# Side-chain edits in a nanobody modelled against a C-type lysozyme inhibitor domain

The starting design is a 115-residue nanobody that sits across several strands and adjoining loops of its target, a C-type lysozyme inhibitor domain-containing protein. Every structure and effect reported here rests on computational prediction, not measurement.

Target sequence: MNQVTAFGIAALCSASAAATDLTIHLKGNEPVKRMTVQFQCDAQATAMGLPSGVFAVEYLNGAGNHLAVVPVKENSMIFVTVPSGSGAKYASAQYTWWDAGSRGTTFASDFPGLKGSSSCHRVK

Starting design: QLQLVESGGGLVQAGGSMRLSCAASRNTFLLAAGWHRQAPGKQRELVAKIHNGFISYADSVKGRFTISRDNTKNTVYLQMNSLKVEDTAVYYCAAEDLDSSDLYWGQGTQVTVSS

Computed backbone of the complex, before any changes:
Amino acid sequence: MNQVTAFGIAALCSASAAATDLTIHLKGNEPVKRMTVQFQCDAQATAMGLPSGVFAVEYLNGAGNHLAVVPVKENSMIFVTVPSGSGAKYASAQYTWWDAGSRGTTFASDFPGLKGSSSCHRVK
Amino acid sequence: QLQLVESGGGLVQAGGSMRLSCAASRNTFLLAAGWHRQAPGKQRELVAKIHNGFISYADSVKGRFTISRDNTKNTVYLQMNSLKVEDTAVYYCAAEDLDSSDLYWGQGTQVTVSS
């Protein structure tokens, strides 16, 4: 006496995170290189809108451009390089991202009434 | 460890041109890269630097020397035009990569400008 048990098919649902792509056509043939670096910051950085845990910053370099993509509040903000005496300094709106590698990284705001700075470090 | 290898030095007559190259040993982003020189009996001095996309020159070489970078080859160049006897020196490449922030030096290449 054999009974056939119907197998339910479990549907695998893969949800992709929502993302907006930005495509910019630059003159010339030099490719843009991408480097991803992970950071962790102090509590002041979280109060200023950086993630509380480990997060990634994406550096884009090439074709005459030097950018950092930093998660600030609800946004992936694009920072553009600015002059500095040492390290790599970038700005976006009121914010400054200043990466000096193993010597440390500073995230700062220069908005009146909301000035502040915080320390971050690269994680492995 | 990042290694830097200079090439392109040698003997050139005053008024001539020469191009130096500095190749990095691994694929990385060179946060800062530049050229220093040391003439006999003098201290090493900065000649030209690219620092995260920003270029600077020593006053003595402005308008004659041009620094450039080819990131696809991990190579930094120094184009030297209108060379003077005073440009005679050992030229050193220096670089800092974004990963380590350590400063690396090449072994140097001799540039001799004859009158």

Residues are numbered sequentially along each chain, not by an antibody scheme. The binder's CDR1 lies against target Lys33, Asn61, His66 and Ala88, while CDR2 follows target Thr81 and the loop from Val82 to Gly87. CDR3 reaches target Met35, Tyr59 and Arg122, and the framework meets target Glu30, Pro31 and Lys33.

Each variant adds one edit to the best design so far, called the reference, and is compared with it. An edit is carried forward only where stated.

## D99S

Binder Asp99, in CDR3, only grazes target Met35 and Arg122. Taken on its own, D99S appears neutral for predicted binding. Serine makes a backbone hydrogen bond to Arg122, seemingly without net benefit.

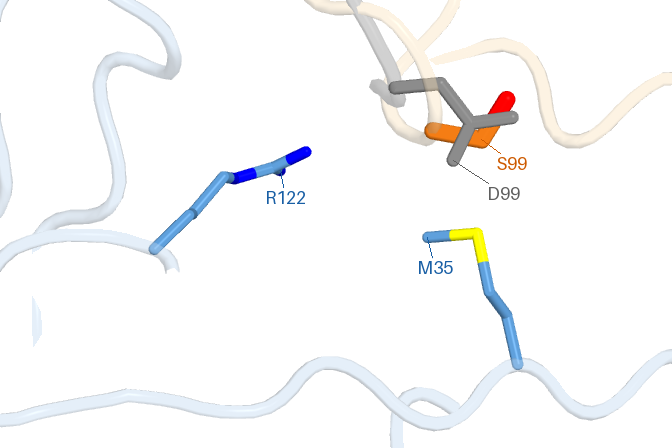
D99S is shown with the old side chain in gray, the new one in orange, and target Met35 and Arg122 in blue. The close-ups each come from a single predicted structure, whose polar contacts are dashed; the discussion ignores those that don't recur across predictions.

## L31H

In CDR1, binder Leu31 rests against target Gly87 and Ala88. The predicted effect of L31H on binding is unfavorable. Histidine cannot be placed reliably, so a mismatch between its polar ring and this small nonpolar patch is only a conjecture.

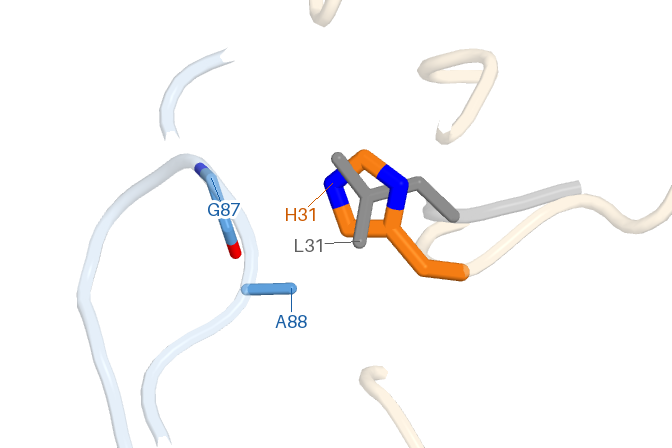
L31H is shown beside target Gly87 and Ala88.

## S100D

Binder Ser100, in CDR3, makes a backbone hydrogen bond to target Ser102. Set against the reference, the S100D variant is predicted to bind more strongly, and it becomes the new reference. Aspartate only brushes Ser102, so its contacts do not explain the gain.

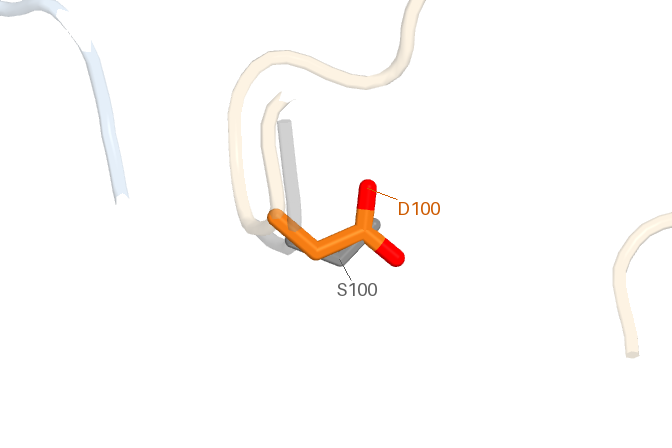
S100D is shown with no target residue near enough to draw.

## D99S alongside Asp100

With Asp100 beside it, binder Asp99 now forms a salt bridge to target Arg122. With D99S, the binder is expected to rank above the reference, and the edit is kept. Serine packs against target Met35 and makes a backbone hydrogen bond to Arg122. Elsewhere, hydrogen bonds form to target Lys33 and His66, while others to Thr81 and Ala100 disappear. The same edit was neutral beside Ser100, so its value depends on its neighbor, perhaps because the loop accommodates one negative charge better than two.

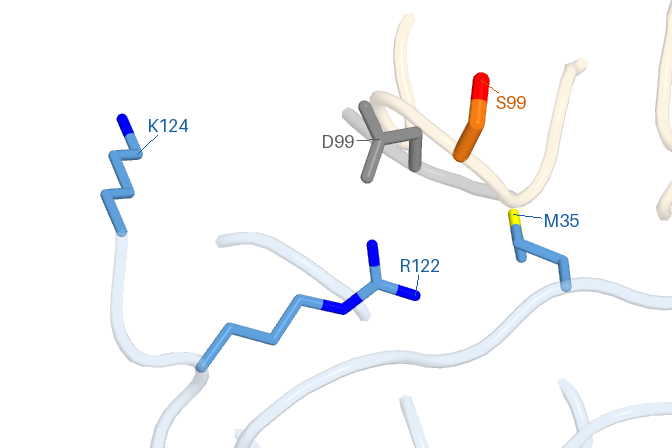
D99S is shown with target Met35, Arg122 and Lys124.

## F29N

Binder Phe29, in CDR1, now spans two target strands, touching Lys33, Arg34, Met35, Tyr59, Leu60 and Asn61. F29N renders predicted binding far weaker. Asparagine retains only Lys33, suggesting that a small polar amide cannot replace the ring's broad nonpolar surface.

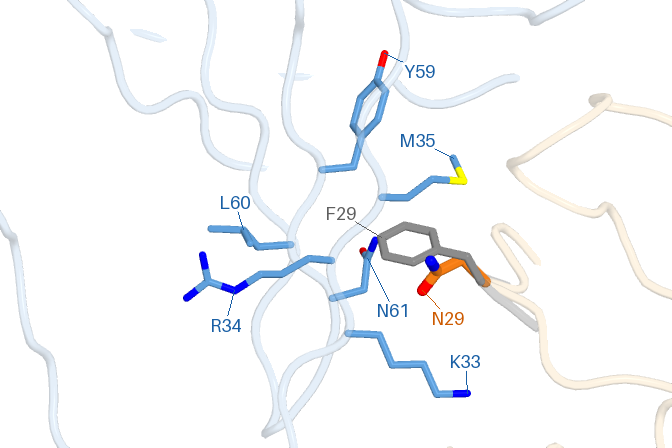
F29N is shown against target Lys33 to Met35 and Tyr59 to Asn61.

## F54L

Binder Phe54, in CDR2, covers target Thr81, Val82 and Pro83. The modelled complex bearing F54L is much looser than that of the reference. Leucine's position is uncertain, but aromatic rings often stack well on proline, which may be what a branched side chain fails to reproduce.

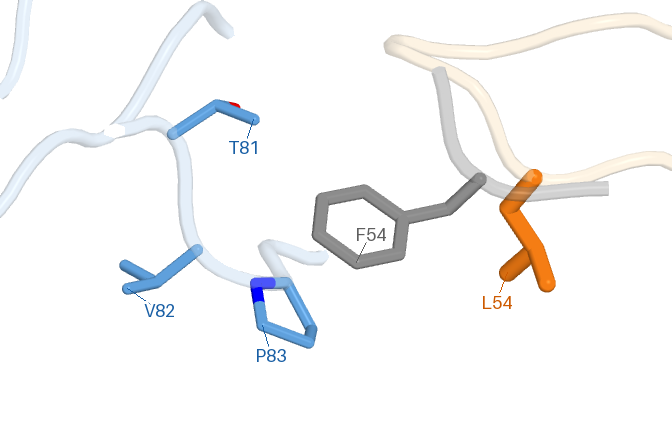
F54L is shown with target Thr81, Val82 and Pro83.

## L31N

L31N puts an amide where binder Leu31 meets target Gly87 and Ala88. By itself, the edit is predicted to disfavor binding. Asparagine still touches Ala88 and hydrogen-bonds to the Gly87 backbone, while binder Asn52 loses its bond to target His66. Together with histidine, this suggests that nonpolar packing suits the site better than polar contact.

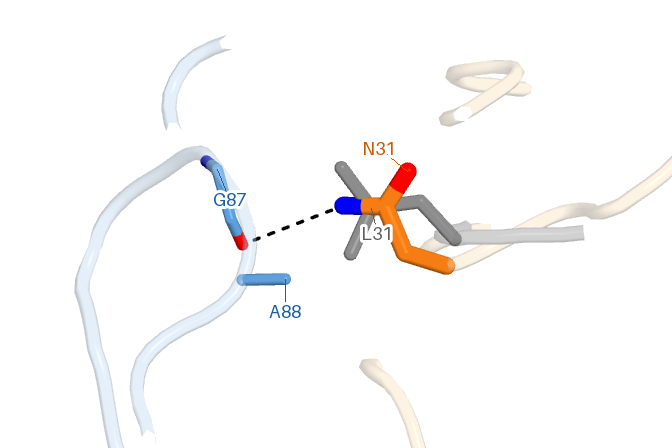
L31N is shown beside target Gly87 and Ala88.

## T28W

Binder Thr28, in CDR1, hydrogen-bonds through its backbone to target Lys33. For T28W, the computed effect on binding is strongly unfavorable. Tryptophan has no dependable placement, though its bulk could plausibly disturb a loop whose backbone lies so near the target.

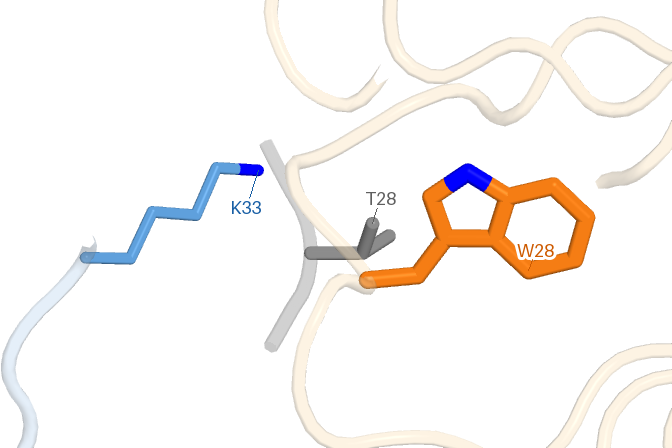
The T28W variant is laid onto the earlier design's pose beside target Lys33.

## L98I

Binder Leu98, in CDR3, nestles among target Met35, Tyr59 and Ala88, with a backbone hydrogen bond to Arg122. Compared with the reference, the L98I variant is a far weaker predicted binder. Its new contacts cannot be assigned with confidence. Because the two residues are isomers, the likely difficulty is shape, with isoleucine branching closer to the backbone.

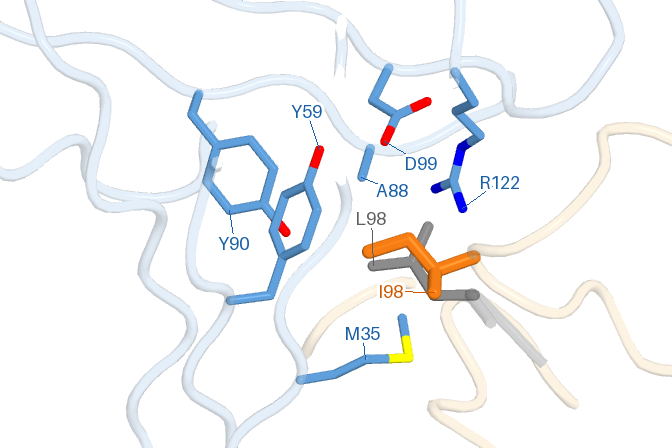
L98I is shown among target Met35, Tyr59, Ala88, Tyr90, Asp99 and Arg122.

## F29L

F29L places an aliphatic side chain where binder Phe29 bridges the two target strands. With this edit, predicted binding ranks far below the reference. Leucine keeps target Lys33, Met35 and Asn61 but misses Arg34, Tyr59 and Leu60, and binder Thr28 loses its bond to Lys33. Hydrophobicity alone therefore seems insufficient.

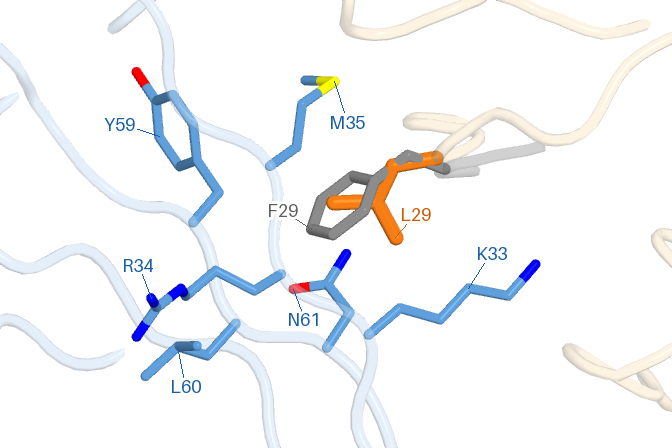
F29L is shown against target Lys33 to Met35 and Tyr59 to Asn61.

## L30P

Binder Leu30, in CDR1, engages target Asn61 through a backbone hydrogen bond. L30P leaves predicted binding neither stronger nor weaker, and leucine stays. Proline preserves the bond, and may be tolerated because this contact does not require the leucine side chain.

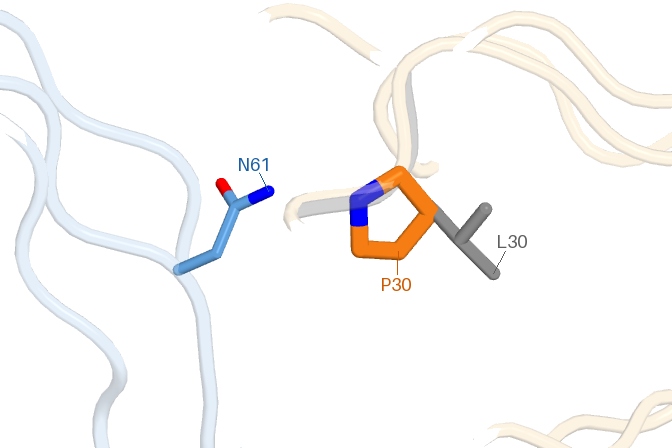
L30P is shown beside target Asn61.

## S99L

Binder Ser99 touches target Met35 and bonds through its backbone to Arg122. The complex bearing S99L is expected to be looser than with the reference. Leucine keeps both contacts, but binder Asn71 and Leu98 lose packing against target Lys33 and Ala88, respectively. The added bulk may shift how the binder sits.

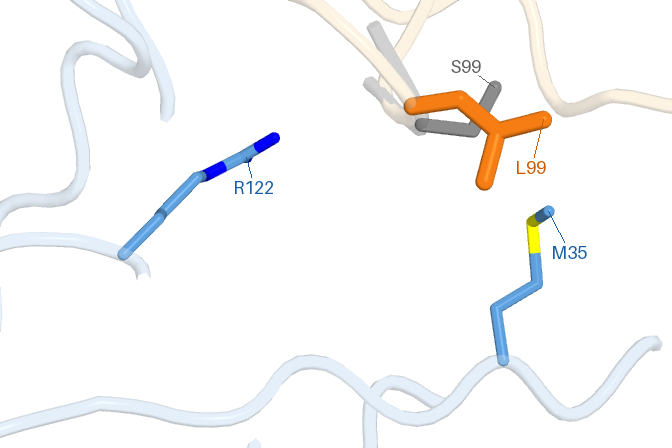
S99L is shown with target Met35 and Arg122.

## N52S

Binder Asn52, in CDR2, hydrogen-bonds to target His66, Thr81 and Tyr90. Taken alone, N52S is predicted to disfavor binding greatly. Serine makes none of these bonds and only skims His66 and Thr81. Its hydroxyl probably lacks the reach of the amide, which has separate donor and acceptor groups.

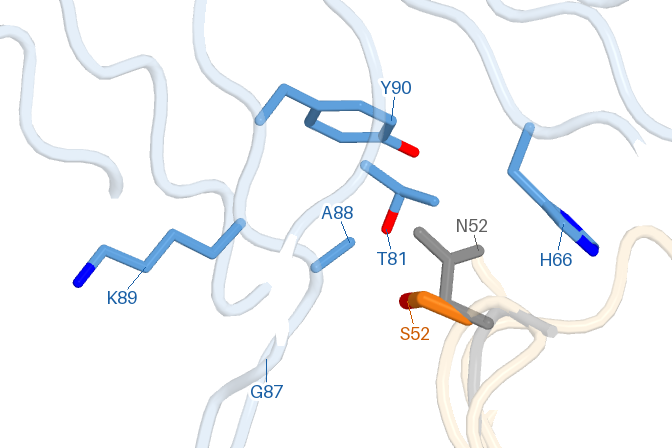
N52S is shown with target His66, Thr81 and Gly87 to Tyr90.

## F29I

F29I sets a β-branched residue where binder Phe29 covers the strands around target Met35 and Tyr59. Its modelled effect on binding is unfavorable. Isoleucine holds target Lys33, Arg34, Met35 and Asn61 but not Tyr59 or Leu60. This partial coverage may explain why it costs less than leucine or asparagine.

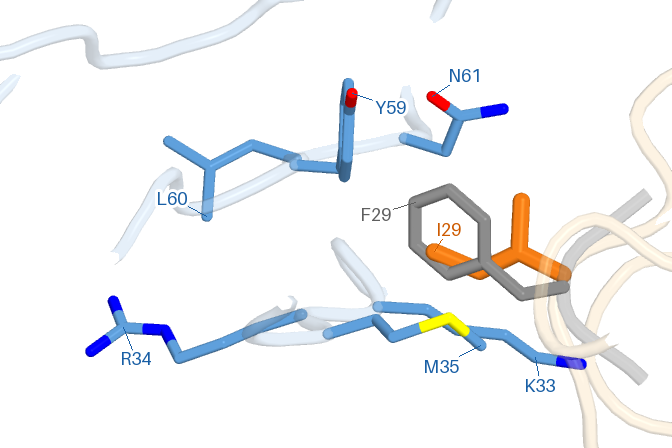
F29I is shown against target Lys33 to Met35 and Tyr59 to Asn61.

## L30F

L30F enlarges binder Leu30, whose contact is the backbone bond to target Asn61. Set against the reference, this variant is a stronger predicted binder and is carried forward. The bond persists, and binder Asn71 gains another to the Asn61 backbone. Binder Asn52 adds a backbone bond to target Thr81 and packing against Tyr90, although it and binder Gly53 lose their bonds to target His66. The ring itself makes no evident target contact, so the benefit is probably indirect.

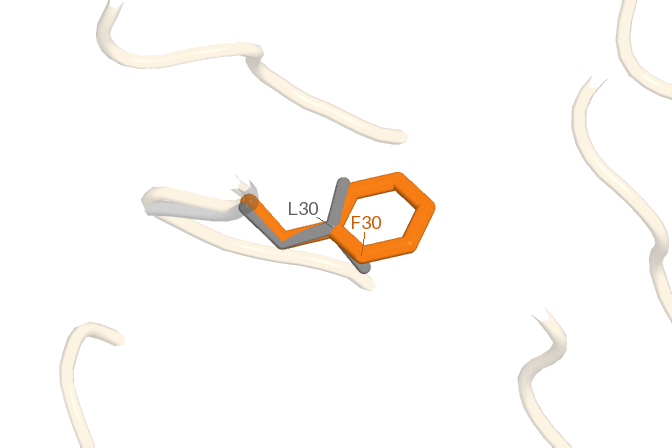
L30F is shown with no target residue close enough to include.

## S101Q

Binder Ser101, in CDR3, lies against target Gly101. S101Q renders the binder more potent in predicted binding, and the edit joins the reference. Glutamine keeps that packing and adds hydrogen bonds to target Asp99 and the Gly101 backbone. Its greater length probably brings these partners within reach.

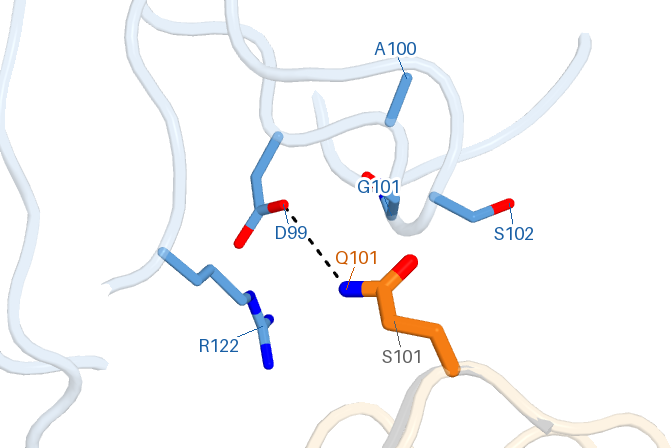
S101Q is shown with target Asp99 to Ser102 and Arg122.

## F29H

F29H brings a smaller, polar ring to the two target strands covered by binder Phe29. The resulting complex is predicted to be looser than with the reference. Histidine touches only target Lys33 and Met35, and binder Phe30 loses its backbone bond to target Asn61. Aromatic character apparently needs phenylalanine's size and nonpolarity to serve fully here.

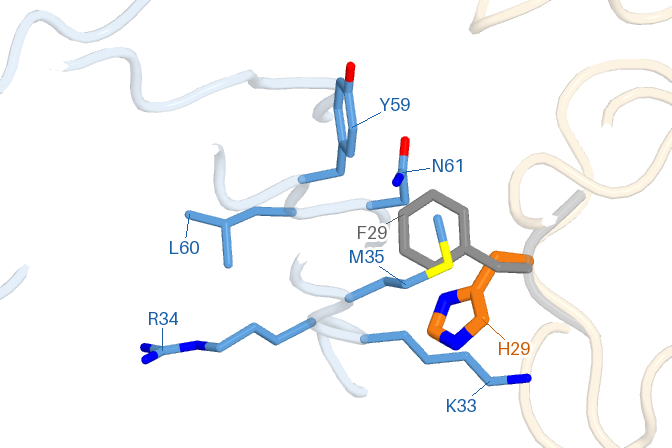
F29H is shown against target Lys33 to Met35 and Tyr59 to Asn61.

## L30F, D99S, S100D and S101Q together

The best design of the series carries these four edits. Its predicted binding ranks far above that of the start, and its interface is modelled with moderate confidence.

Final design: QLQLVESGGGLVQAGGSMRLSCAASRNTFFLAAGWHRQAPGKQRELVAKIHNGFISYADSVKGRFTISRDNTKNTVYLQMNSLKVEDTAVYYCAAEDLSDQDLYWGQGTQVTVSS

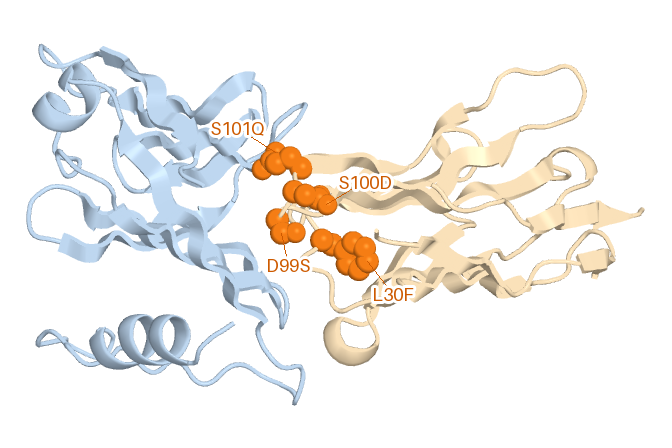
The final complex shows the target in pale blue, the binder in pale orange, and side chains that differ from the start as orange spheres.

## What the target asks of a binder

The predictions favor an interface carried by four binder positions. Phe29 supplies a broad nonpolar ring across two target strands, and Phe54 supplies another beside target Pro83. Leu98 fits against target Met35 and Tyr59, while the Asn52 amide bonds to target Thr81 and Tyr90.

Around these, the predictions favor leucine at binder position 31 and phenylalanine at 30. In CDR3 they prefer a small serine at 99 paired with aspartate at 100, followed by a glutamine long enough to reach target Asp99.

They argue against smaller or aliphatic replacements for binder Phe29, leucine at 54, a shortened side chain at 52, β-branching at 98, polar residues at 31, and added bulk at 28 or 99. Even conservative edits can carry large predicted costs on this surface, where shape appears to matter as much as chemical class.